# Fitting an Antibody to a DUF3630 Family Protein

How can one binder cover aromatic side chains while accommodating the acids and bases scattered among them? That is the problem posed by this largely helical site on a bacterial DUF3630 family protein. Burying nonpolar surface is generally favorable, but burying a charge without a partner is costly.

Target sequence: MKPSNRLEIDTLDNEWRDKDSVMLHACFQILKDCVNKERLLDGYTDWESDEKHRNAKAEIEFLYHWWISYSKPAEADFDNYELENEMLVRLINVRWALWT

Starting antibody Fv: VH: EVQLVQSGAEVKKPGASVKVSCKASGYTFTLYFIHWVRQAPGQGLEWIGGILPYLVQTVYRRKFQGRVTMTADTSTSTVYMELSSLRSEDTAVYYCARLRLYMLFDVWGQGTLVTVSS VL: DVQVTQSPSSLSASVGDRVTITCRSSQSVLDDKGLNYFSWYLHKPGKAPQLLIYEASTRASGVPDRFSGSGSGTDFTLTISSLQPEDFATYYCMQYVQGVYTFGQGTKVEIK

This is the structural model for those sequences.
């Protein structure tokens, strides 16, 4: 079942947050929903069709695993603004592939 | 062909450290977590932790925090797991494995026997 | 700590038998998006573990269709519809919950 365009952010509670944080969590929630709910990486797209698609698949899987590990750490809280910005830029560069 | 090839068996005394290597080939090494799982004699499989080589980002099971260190060498496509303050209970076969969607281990190394004997 | 209870711990069976192995998690493995982070592995002495089933019910590439997985949330089952000689091994379930990978204790399937 495809999700609606309503975004539910799994990694934030209902309390007020500064919008730089909300932006980060919202952007990566969209990626997570594409992979998990819409099955982006095992759907109908031929990710092996050319080098651009192969690279995009690897990038999306990388960003997905980074976010899952980063947003639910097994140890103490970790906050790295420079890394977060780098990952956001990488997500922007691959957003052309975020459709099913 | 995706492969993970591990270093050879080790015999250690209690209190020493061991460093096991896992060399990857056939895929883009830096973009995938490699995790470590061990099996003690007569026991089941036990997850230890993992590393994402591009970022040198590690996650360790709480039981092993303080005793385990994972590192990566991107020039040789190799990860290392070092376990310190060894005890007889650490005698096990140690496996590396690649993480894939949806949180599964698709390719495993051949295993490295580490024996800790007094 | 999330616990996984796998049963039985061992069983004896003949070639051609139907075998059922269960795992029960102390905590739901469903992602908030409806994915079960749950997989099954086969392990023979002296060999690396081999992935059989992921996402609770999807067979990994090259796995015969006599292997099937079912279940959701906390209760999961691996079924071998007609046991073959190469299927005598130890079987493990594994779950991922909140950053932790946890294996069941294992089920040793032995020849009767």
């Amino acid at each position: 079942m495809k999700p609606s365009n309503r975004l539910e952010i799994d990694t934030l509670d209902n309390e007020w947050r500064d919008k730089d944080s909300v932006m980060l969590h919202a952007c990566f929630q969209i990626l997570k929903d594409c992979v998990n709910k819409e099955r982006l990486l095992d759907g109908y797209t031929d990710w092996e069709s050319d080098e651009k698609h192969r690279n995009a698949k690897a990038e999306i899987e990388f960003l997905y695993h980074w976010w899952i590990s980063y947003s639910k750490p097994a140890e103490a809280d970790f906050d790295n603004y420079e890394l977060e910005n780098e990952m956001l830029v990488r997500l922007i560069n691959v957003r052309w592939a975020l459709w099913t | 062909e995706v492969q993970l090839v591990q270093s050879g068996a080790e015999v250690k005394k209690p209190g020493a450290s061991v460093k096991v290597s896992c060399k990857a080939s056939g895929y883009t090494f830096t973009l995938y977590f490699i995790h470590w799982v061990r099996q003690a004699p007569g026991q089941g499989l036990e997850w230890i932790g993992g590393i994402l080589p591009y970022l040198v980002q590690t996650v360790y099971r709480r039981k092993f925090q303080g005793r385990v260190t994972m590192t990566a060498d991107t020039s040789t496509s190799t990860v290392y797991m070092e376990l310190s303050s060894l005890r007889s209970e650490d005698t096990a076969v140690y496996y590396c494995a690649r993480l894939r969607l949806y949180m599964l281990f698709d390719v495993w190394g051949q295993g490295t026997l580490v024996t800790v004997s007094s | 700590d999330v616990q996984v209870t796998q049963s039985p711990s061992s069983l004896s069976a003949s070639v051609g038998d139907r075998v059922t192995i269960t795992c029960r998690s102390s905590q739901s493995v469903l992602d908030d998006k409806g994915l079960n982070y749950f997989s099954w592995y086969l392990h023979k002495p002296g060999k690396a573990p081999q992935l059989l089933i992921y996402e609770a019910s999807t067979r990994a590439s090259g796995v015969p269709d006599r292997f099937s997985g079912s279940g959701s949330g906390t209760d999961f089952t691996l079924t071998i519809s007609s046991l073959q000689p190469e299927d005598f091994a130890t079987y493990y379930c594994m779950q991922y919950v909140q950053g932790v990978y946890t294996f069941g204790q294992g089920t040793k399937v032995e020849i009767k």

Every structure and binding verdict here is computed rather than measured. Binder residues are marked VH or VL and numbered sequentially along each chain. Each step alters the template, meaning the best design so far, and is judged against it. Changes carry forward only when the variant becomes the new template.

## CDR-H3 and CDR-L1

How do L to H at VH position 101 and K to D at VL position 33 look for binding?

Poor; predicted binding deteriorates sharply. In the template, VH L101 nestles among target V35, L41, E61 and Y64, while VL K33 forms salt bridges with target D10 and D33. The variant cannot be placed reliably. A polar ring in a greasy recess or an acid beside acids could each be responsible.

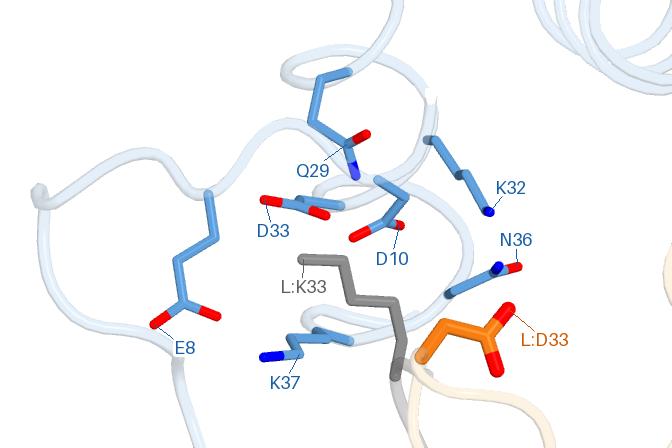
K to D at VL 33, overlaid on the template's pose near target D10, D33 and K37, with the old side chain gray, the new one orange and target residues blue. Only one of the repeated predictions is pictured each time, with dashes for its possible hydrogen bonds; the description keeps to bonds found in a majority of the models.

Is the variant with D to R at VL position 32 worse at binding than the template?

Yes, it is predicted to be far worse, with no dependable binding arrangement. VL D32 lies near target D10, so replacing a like charge with an opposite one might seem helpful. The contacts do not explain this result.

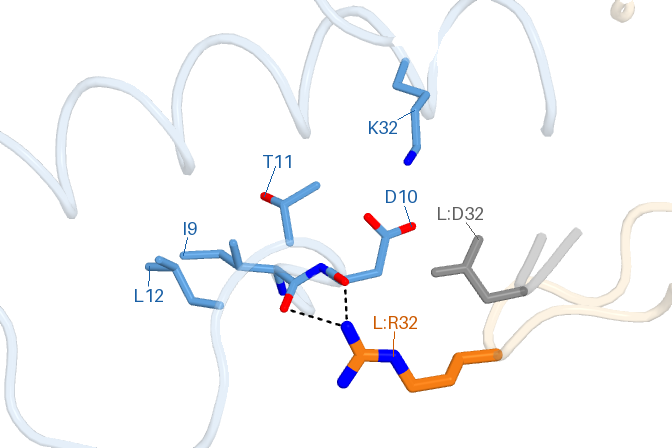
D to R at VL 32, beside target D10, T11 and K32.

Is L to F at VH position 99 a gain, a loss or neutral for binding?

A large predicted loss. VH L99 rests against target H65, and the phenylalanine variant has no trustworthy pose. The space may accept a branched aliphatic side chain but not a larger, rigid ring.

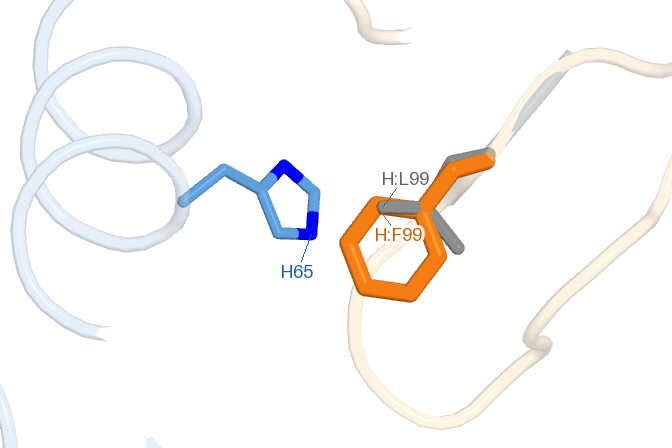
L to F at VH 99, overlaid on the template's pose beside target H65.

## Along the target's central helix

Are four VH changes together affinity-enhancing, affinity-reducing or neutral: Y to V at position 32, L to F at 52, Y to W at 54 and Y to F at 102?

Strongly affinity-reducing, by prediction. In the template, VH Y32 meets target E61, VH L52 covers target F62 and W66, and VH Y54 touches target F62 and hydrogen-bonds to E86. VH Y102 hydrogen-bonds to target R39 and D42. The changes remove hydroxyls and add bulk near target F62, but with the new pose uncertain, none can be singled out.

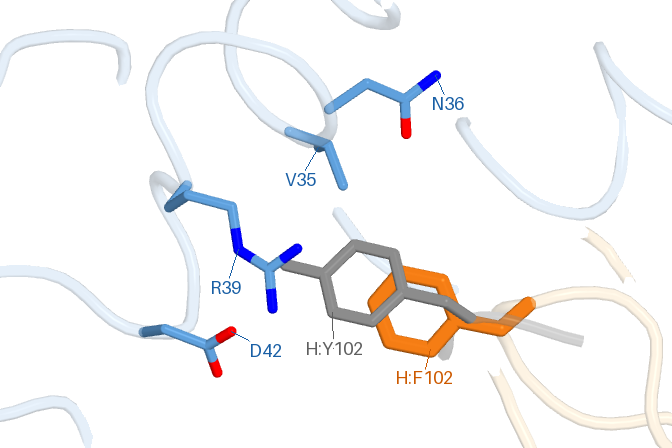
Y to F at VH 102, near target V35, R39 and D42.

Do M to A at VH position 103 and D to S at VL position 32 bring a gain of affinity?

No, they greatly reduce predicted affinity and leave the pose unresolved. VH M103 lies across target H65 and I68, which alanine is probably too short to cover. Serine removes the like charge near target D10, but its own effect cannot be separated.

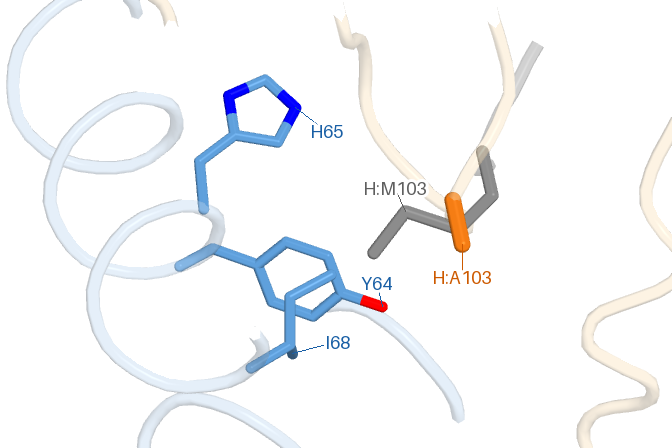
M to A at VH 103, beside target Y64, H65 and I68.

How does L to W at VH position 52 look for binding?

Poor; modelled binding falls steeply, and no convincing complex emerges. VH L52 fits against target F62 and W66. Tryptophan is also hydrophobic, so size and shape are the likely problem, consistent with the earlier loss involving phenylalanine here.

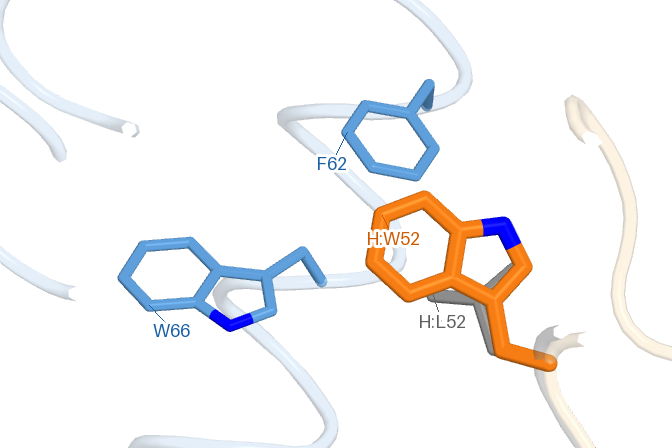
L to W at VH 52, overlaid on the template's pose against target F62 and W66.

## CDR-H2 and the surrounding loops

Is the variant with L to P at VH position 55 and L to V at VL position 35 worse at binding than the template?

No, it is predicted to be better, and it becomes the template. VH L55 touches target W66 and L83, whereas proline meets F62, L83 and M87. Nearby, VH Q57 gains contact with target Y70, while VH Y54 gives up its packing against target F62 and its hydrogen bond to E86. VL 35 touches target N36 either way. Proline may reshape CDR-H2, though neither change is tested alone.

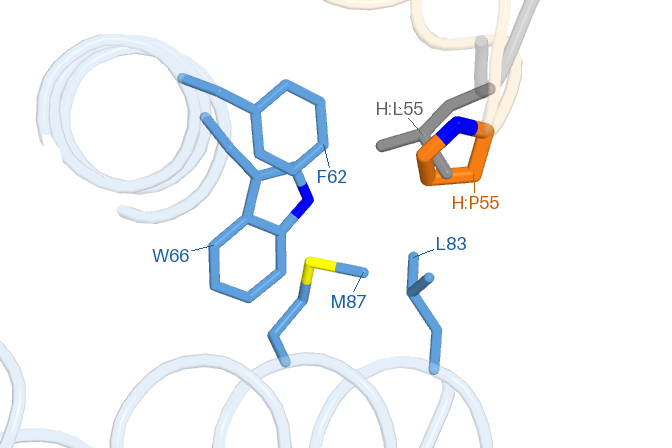
L to P at VH 55, among target F62, W66, L83 and M87.

Do V to I at VH position 59 and R to Y at VH position 100 amount to a gain, a loss or neither?

A large predicted loss, without a reliable pose. VH V59 only grazes target S69, but VH R100 makes a salt bridge with target E61 and a backbone hydrogen bond to H65. Tyrosine cannot supply that charge, making it the likelier cause, although the bulkier isoleucine may contribute.

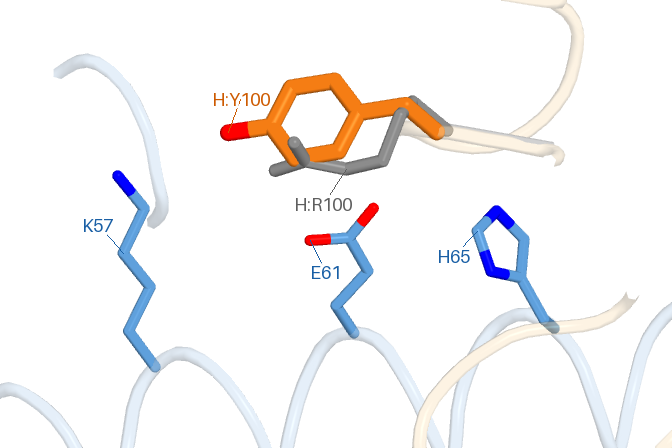
R to Y at VH 100, overlaid on the template's pose near target K57, E61 and H65.

Is Q to F at VH position 57 affinity-enhancing, affinity-reducing or neutral?

Strongly affinity-enhancing in the prediction, so this variant becomes the template. Glutamine hydrogen-bonds to target W66 and S69 and leans on Y70; phenylalanine lies against all three. Other contacts shift both ways: VH F33 gains target W66, for example, while VH M103 loses target H65. Since this change is made alone, it suggests that covering this aromatic patch with a ring is worth more than the hydrogen bonds surrendered.

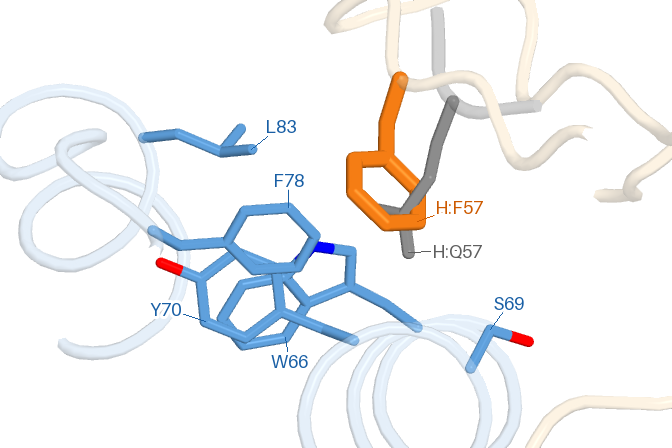
Q to F at VH 57, among target W66, S69, Y70, F78 and L83.

Do L to I at VH position 31 and L to F at VH position 101 raise affinity?

No, computed affinity drops heavily, and the variant's placement is uncertain. VH L31 touches target F62. VH L101 sits among target L41, E61 and Y64, with backbone hydrogen bonds to E61 and H65. A ring could crowd that recess and displace the backbone, though isoleucine's different branching may also matter.

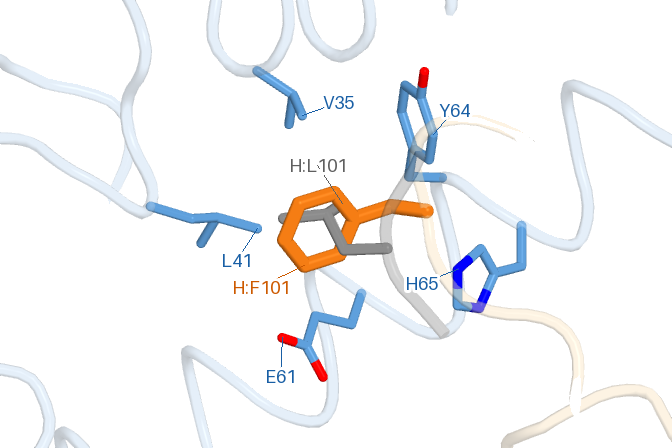
L to F at VH 101, among target L41, E61, Y64 and H65.

## CDR-H1 and the charged rim

How do L to Y at VH position 31 and Y to D at VH position 54 look for binding?

Unremarkable, with predicted binding about unchanged, so the template stays. VH Y31 keeps leucine's contact with target F62 and adds A58. VH 54 merely brushes target F62 and R90 as either residue, which may explain why such different chemistry is tolerated.

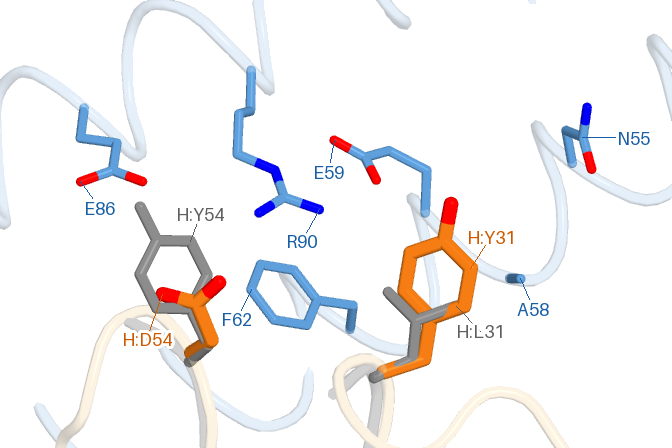
L to Y at VH 31 and Y to D at VH 54, near target A58, F62, E86 and R90.

Is the variant with L to Y at VH position 31 and K to Y at VL position 33 worse at binding than the template?

No, their predictions are comparable, and neither change is kept. VH Y31 reaches target A58 and E59 as well as F62. VL Y33 stays against target K37, shedding both lysine's repulsion from it and the salt bridges to target D10 and D33. These effects may roughly cancel.

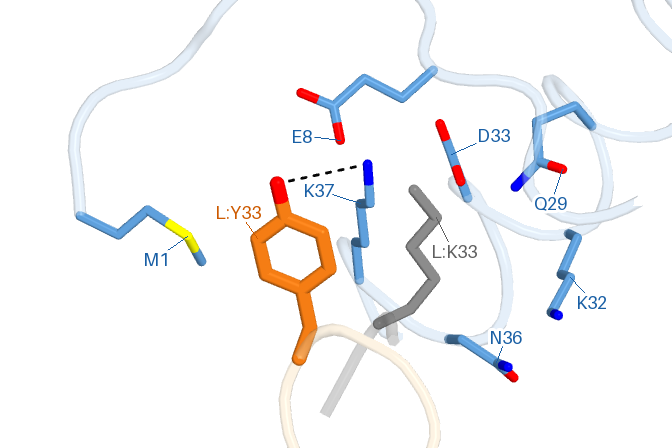
K to Y at VL 33, near target D33, N36 and K37.

Is this combination a gain, a loss or neutral: Y to L at VH position 32, Y to D at VH 54, K to T at VL 33 and Q to D at VL 98?

A predicted gain, and all four changes enter the template. VL T33 forfeits lysine's salt bridges but fits against target K32, N36 and K37, hydrogen-bonding to N36 without repelling K37. VH L32 settles against target E61, which tyrosine only skims. VH D54 remains marginal, and VL D98 loses glutamine's faint contact with target K72. Elsewhere, VH V59 reaches target F78 and VH Y102 reaches target V35. Threonine and leucine are plausible contributors, but the credit belongs to the set.

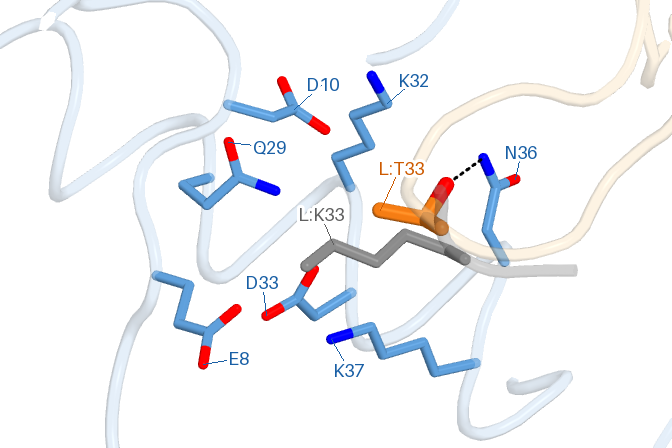
K to T at VL 33, beside target K32, D33, N36 and K37.

Are R to N at VH position 100 and Y to R at VH position 102 together affinity-enhancing, affinity-reducing or neutral?

Severely affinity-reducing, as modelled. VH N100 retains the backbone hydrogen bond to target H65 but loses the salt bridge to E61. VH Y102 lies against target V35 and R39 and hydrogen-bonds to the V35 backbone; arginine instead puts a like charge beside R39. VH F57 also loses contact with target W66 and S69. Both changes appear to spoil the charge match.

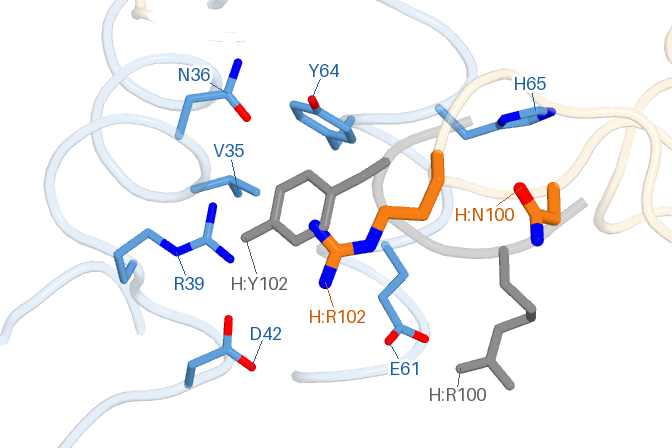
Y to R at VH 102 and R to N at VH 100, near target V35, R39, E61 and H65.

Is L to H at VH position 32 a gain-of-affinity change?

No, expected affinity is about the same, and leucine stays. Histidine makes only glancing contact with target E61, where leucine sits closely. That contact therefore seems to contribute little by itself.

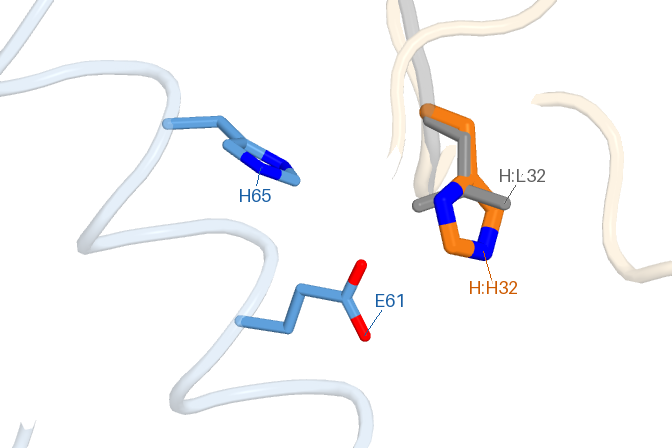
L to H at VH 32, near target E61 and H65.

How does this step look for binding: L to R at VH position 31, F to Y at VH 33, D to S at VL 32 and T to D at VL 33?

Poor; predicted binding deteriorates. VH R31 keeps contact with target F62 and gains a salt bridge to E59 and a hydrogen bond to N55, but approaches the positive R90. VL D33 pairs with target K37, yet sits near the target's acidic D10 and D33 and loses threonine's hydrogen bond to N36. VH Y33 keeps target H65 and W66 but loses S69, while VL S32 replaces repulsion from target D10 with a hydrogen bond. The new attractions may be outweighed by like charges and lost contacts.

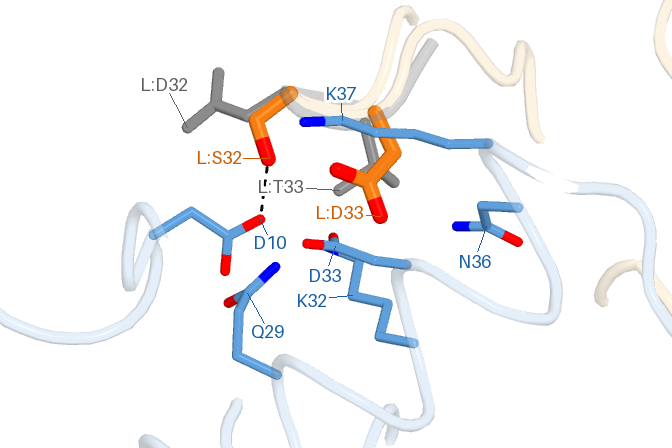
T to D at VL 33 and D to S at VL 32, near target D10, D33, N36 and K37.

## The aromatic patch and the VL loops

Is the variant with L to G at VH position 52, F to L at VH 57, Y to F at VL 96 and G to L at VL 99 worse at binding than the template?

Yes, it is predicted to be worse. VH G52 abandons target F62 and W66. VH L57 still meets target W66, S69 and Y70, but misses F78 and L83, which phenylalanine reaches in this template. VL F96 stays against target I68 without tyrosine's hydrogen bond to its backbone. VL L99 adds contact with target S69, apparently too little to compensate.

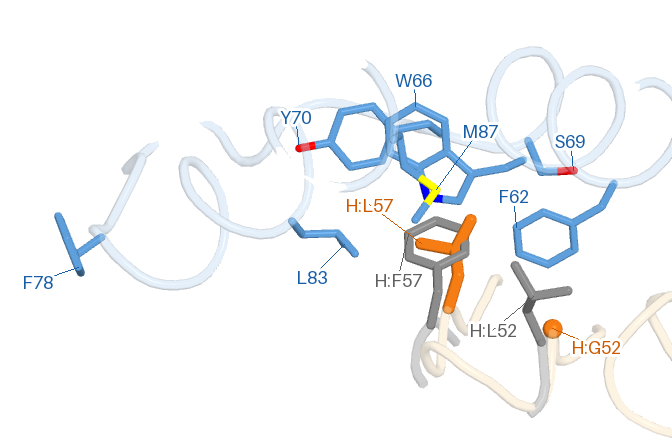
F to L at VH 57 and L to G at VH 52, near target F62, W66, Y70, F78 and L83.

Are T to N at VL position 33 and E to Y at VL position 55 a gain, a loss or neutral for binding?

A large predicted loss, with no credible placement. In the template, VL T33 hydrogen-bonds to target N36, and VL E55 forms a salt bridge with target R39. Replacing that acid with a bulky neutral ring is a plausible cause, though asparagine may also fit less well than threonine.

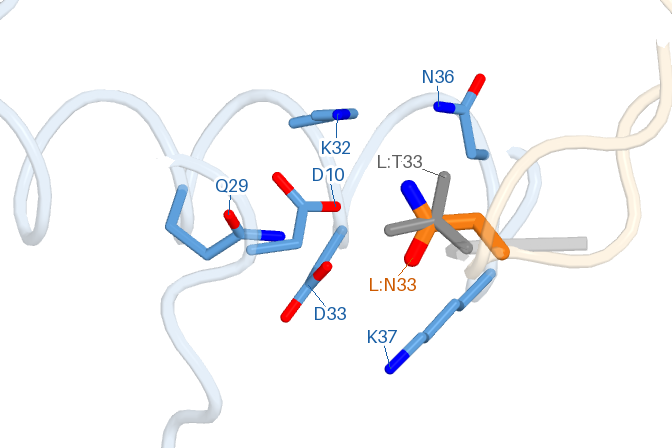
T to N at VL 33, beside target K32, N36 and K37.

## The whole interface

The best design is the template carrying VH L32, D54, P55 and F57 with VL T33, V35 and D98. It is predicted to bind far better than the start.

Its sequence: VH: EVQLVQSGAEVKKPGASVKVSCKASGYTFTLLFIHWVRQAPGQGLEWIGGILPDPVFTVYRRKFQGRVTMTADTSTSTVYMELSSLRSEDTAVYYCARLRLYMLFDVWGQGTLVTVSS VL: DVQVTQSPSSLSASVGDRVTITCRSSQSVLDDTGVNYFSWYLHKPGKAPQLLIYEASTRASGVPDRFSGSGSGTDFTLTISSLQPEDFATYYCMQYVDGVYTFGQGTKVEIK

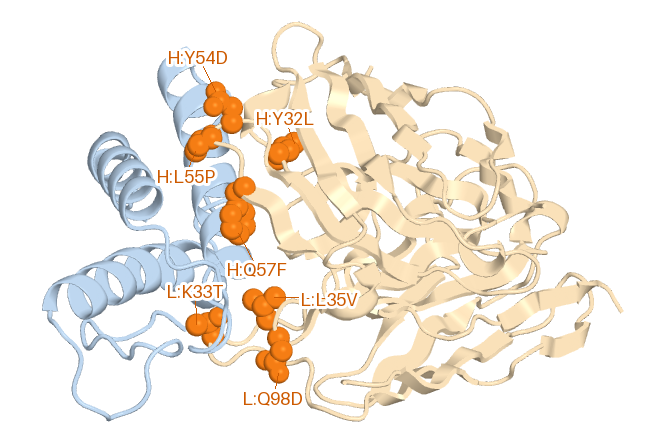
The final complex, with the target pale blue, the binder pale orange and side chains that differ from the start as orange spheres.

On the target's aromatic face, the predictions favor closely fitted nonpolar side chains. The clearest case is phenylalanine at VH 57, spanning target W66, S69, Y70, F78 and L83. Beside it, the favored design has leucine at VH 52, phenylalanine at VH 33 and proline at VH 55. In CDR-H3, VH L99, L101 and M103 provide nonaromatic cover for target H65, Y64 and I68, respectively.

Around this core, the predictions favor keeping a positive VH R100 opposite target E61, a negative VL E55 opposite target R39, and hydrogen-bonding tyrosines at VH 102 and VL 96. Small, neutral threonine appears to suit the mixed charges around VL 33. These preferences come from combined changes and are less certain. VH 31, 32 and 54 tolerate some variety in the later templates.

The predictions most directly disfavor tryptophan at VH 52, phenylalanine at VH 99 and arginine at VL 32. More tentatively, they argue against rings at VH 101, shortened side chains at VH 52 or 103, a positive charge at VH 102, and new salt bridges that also bring like charges together.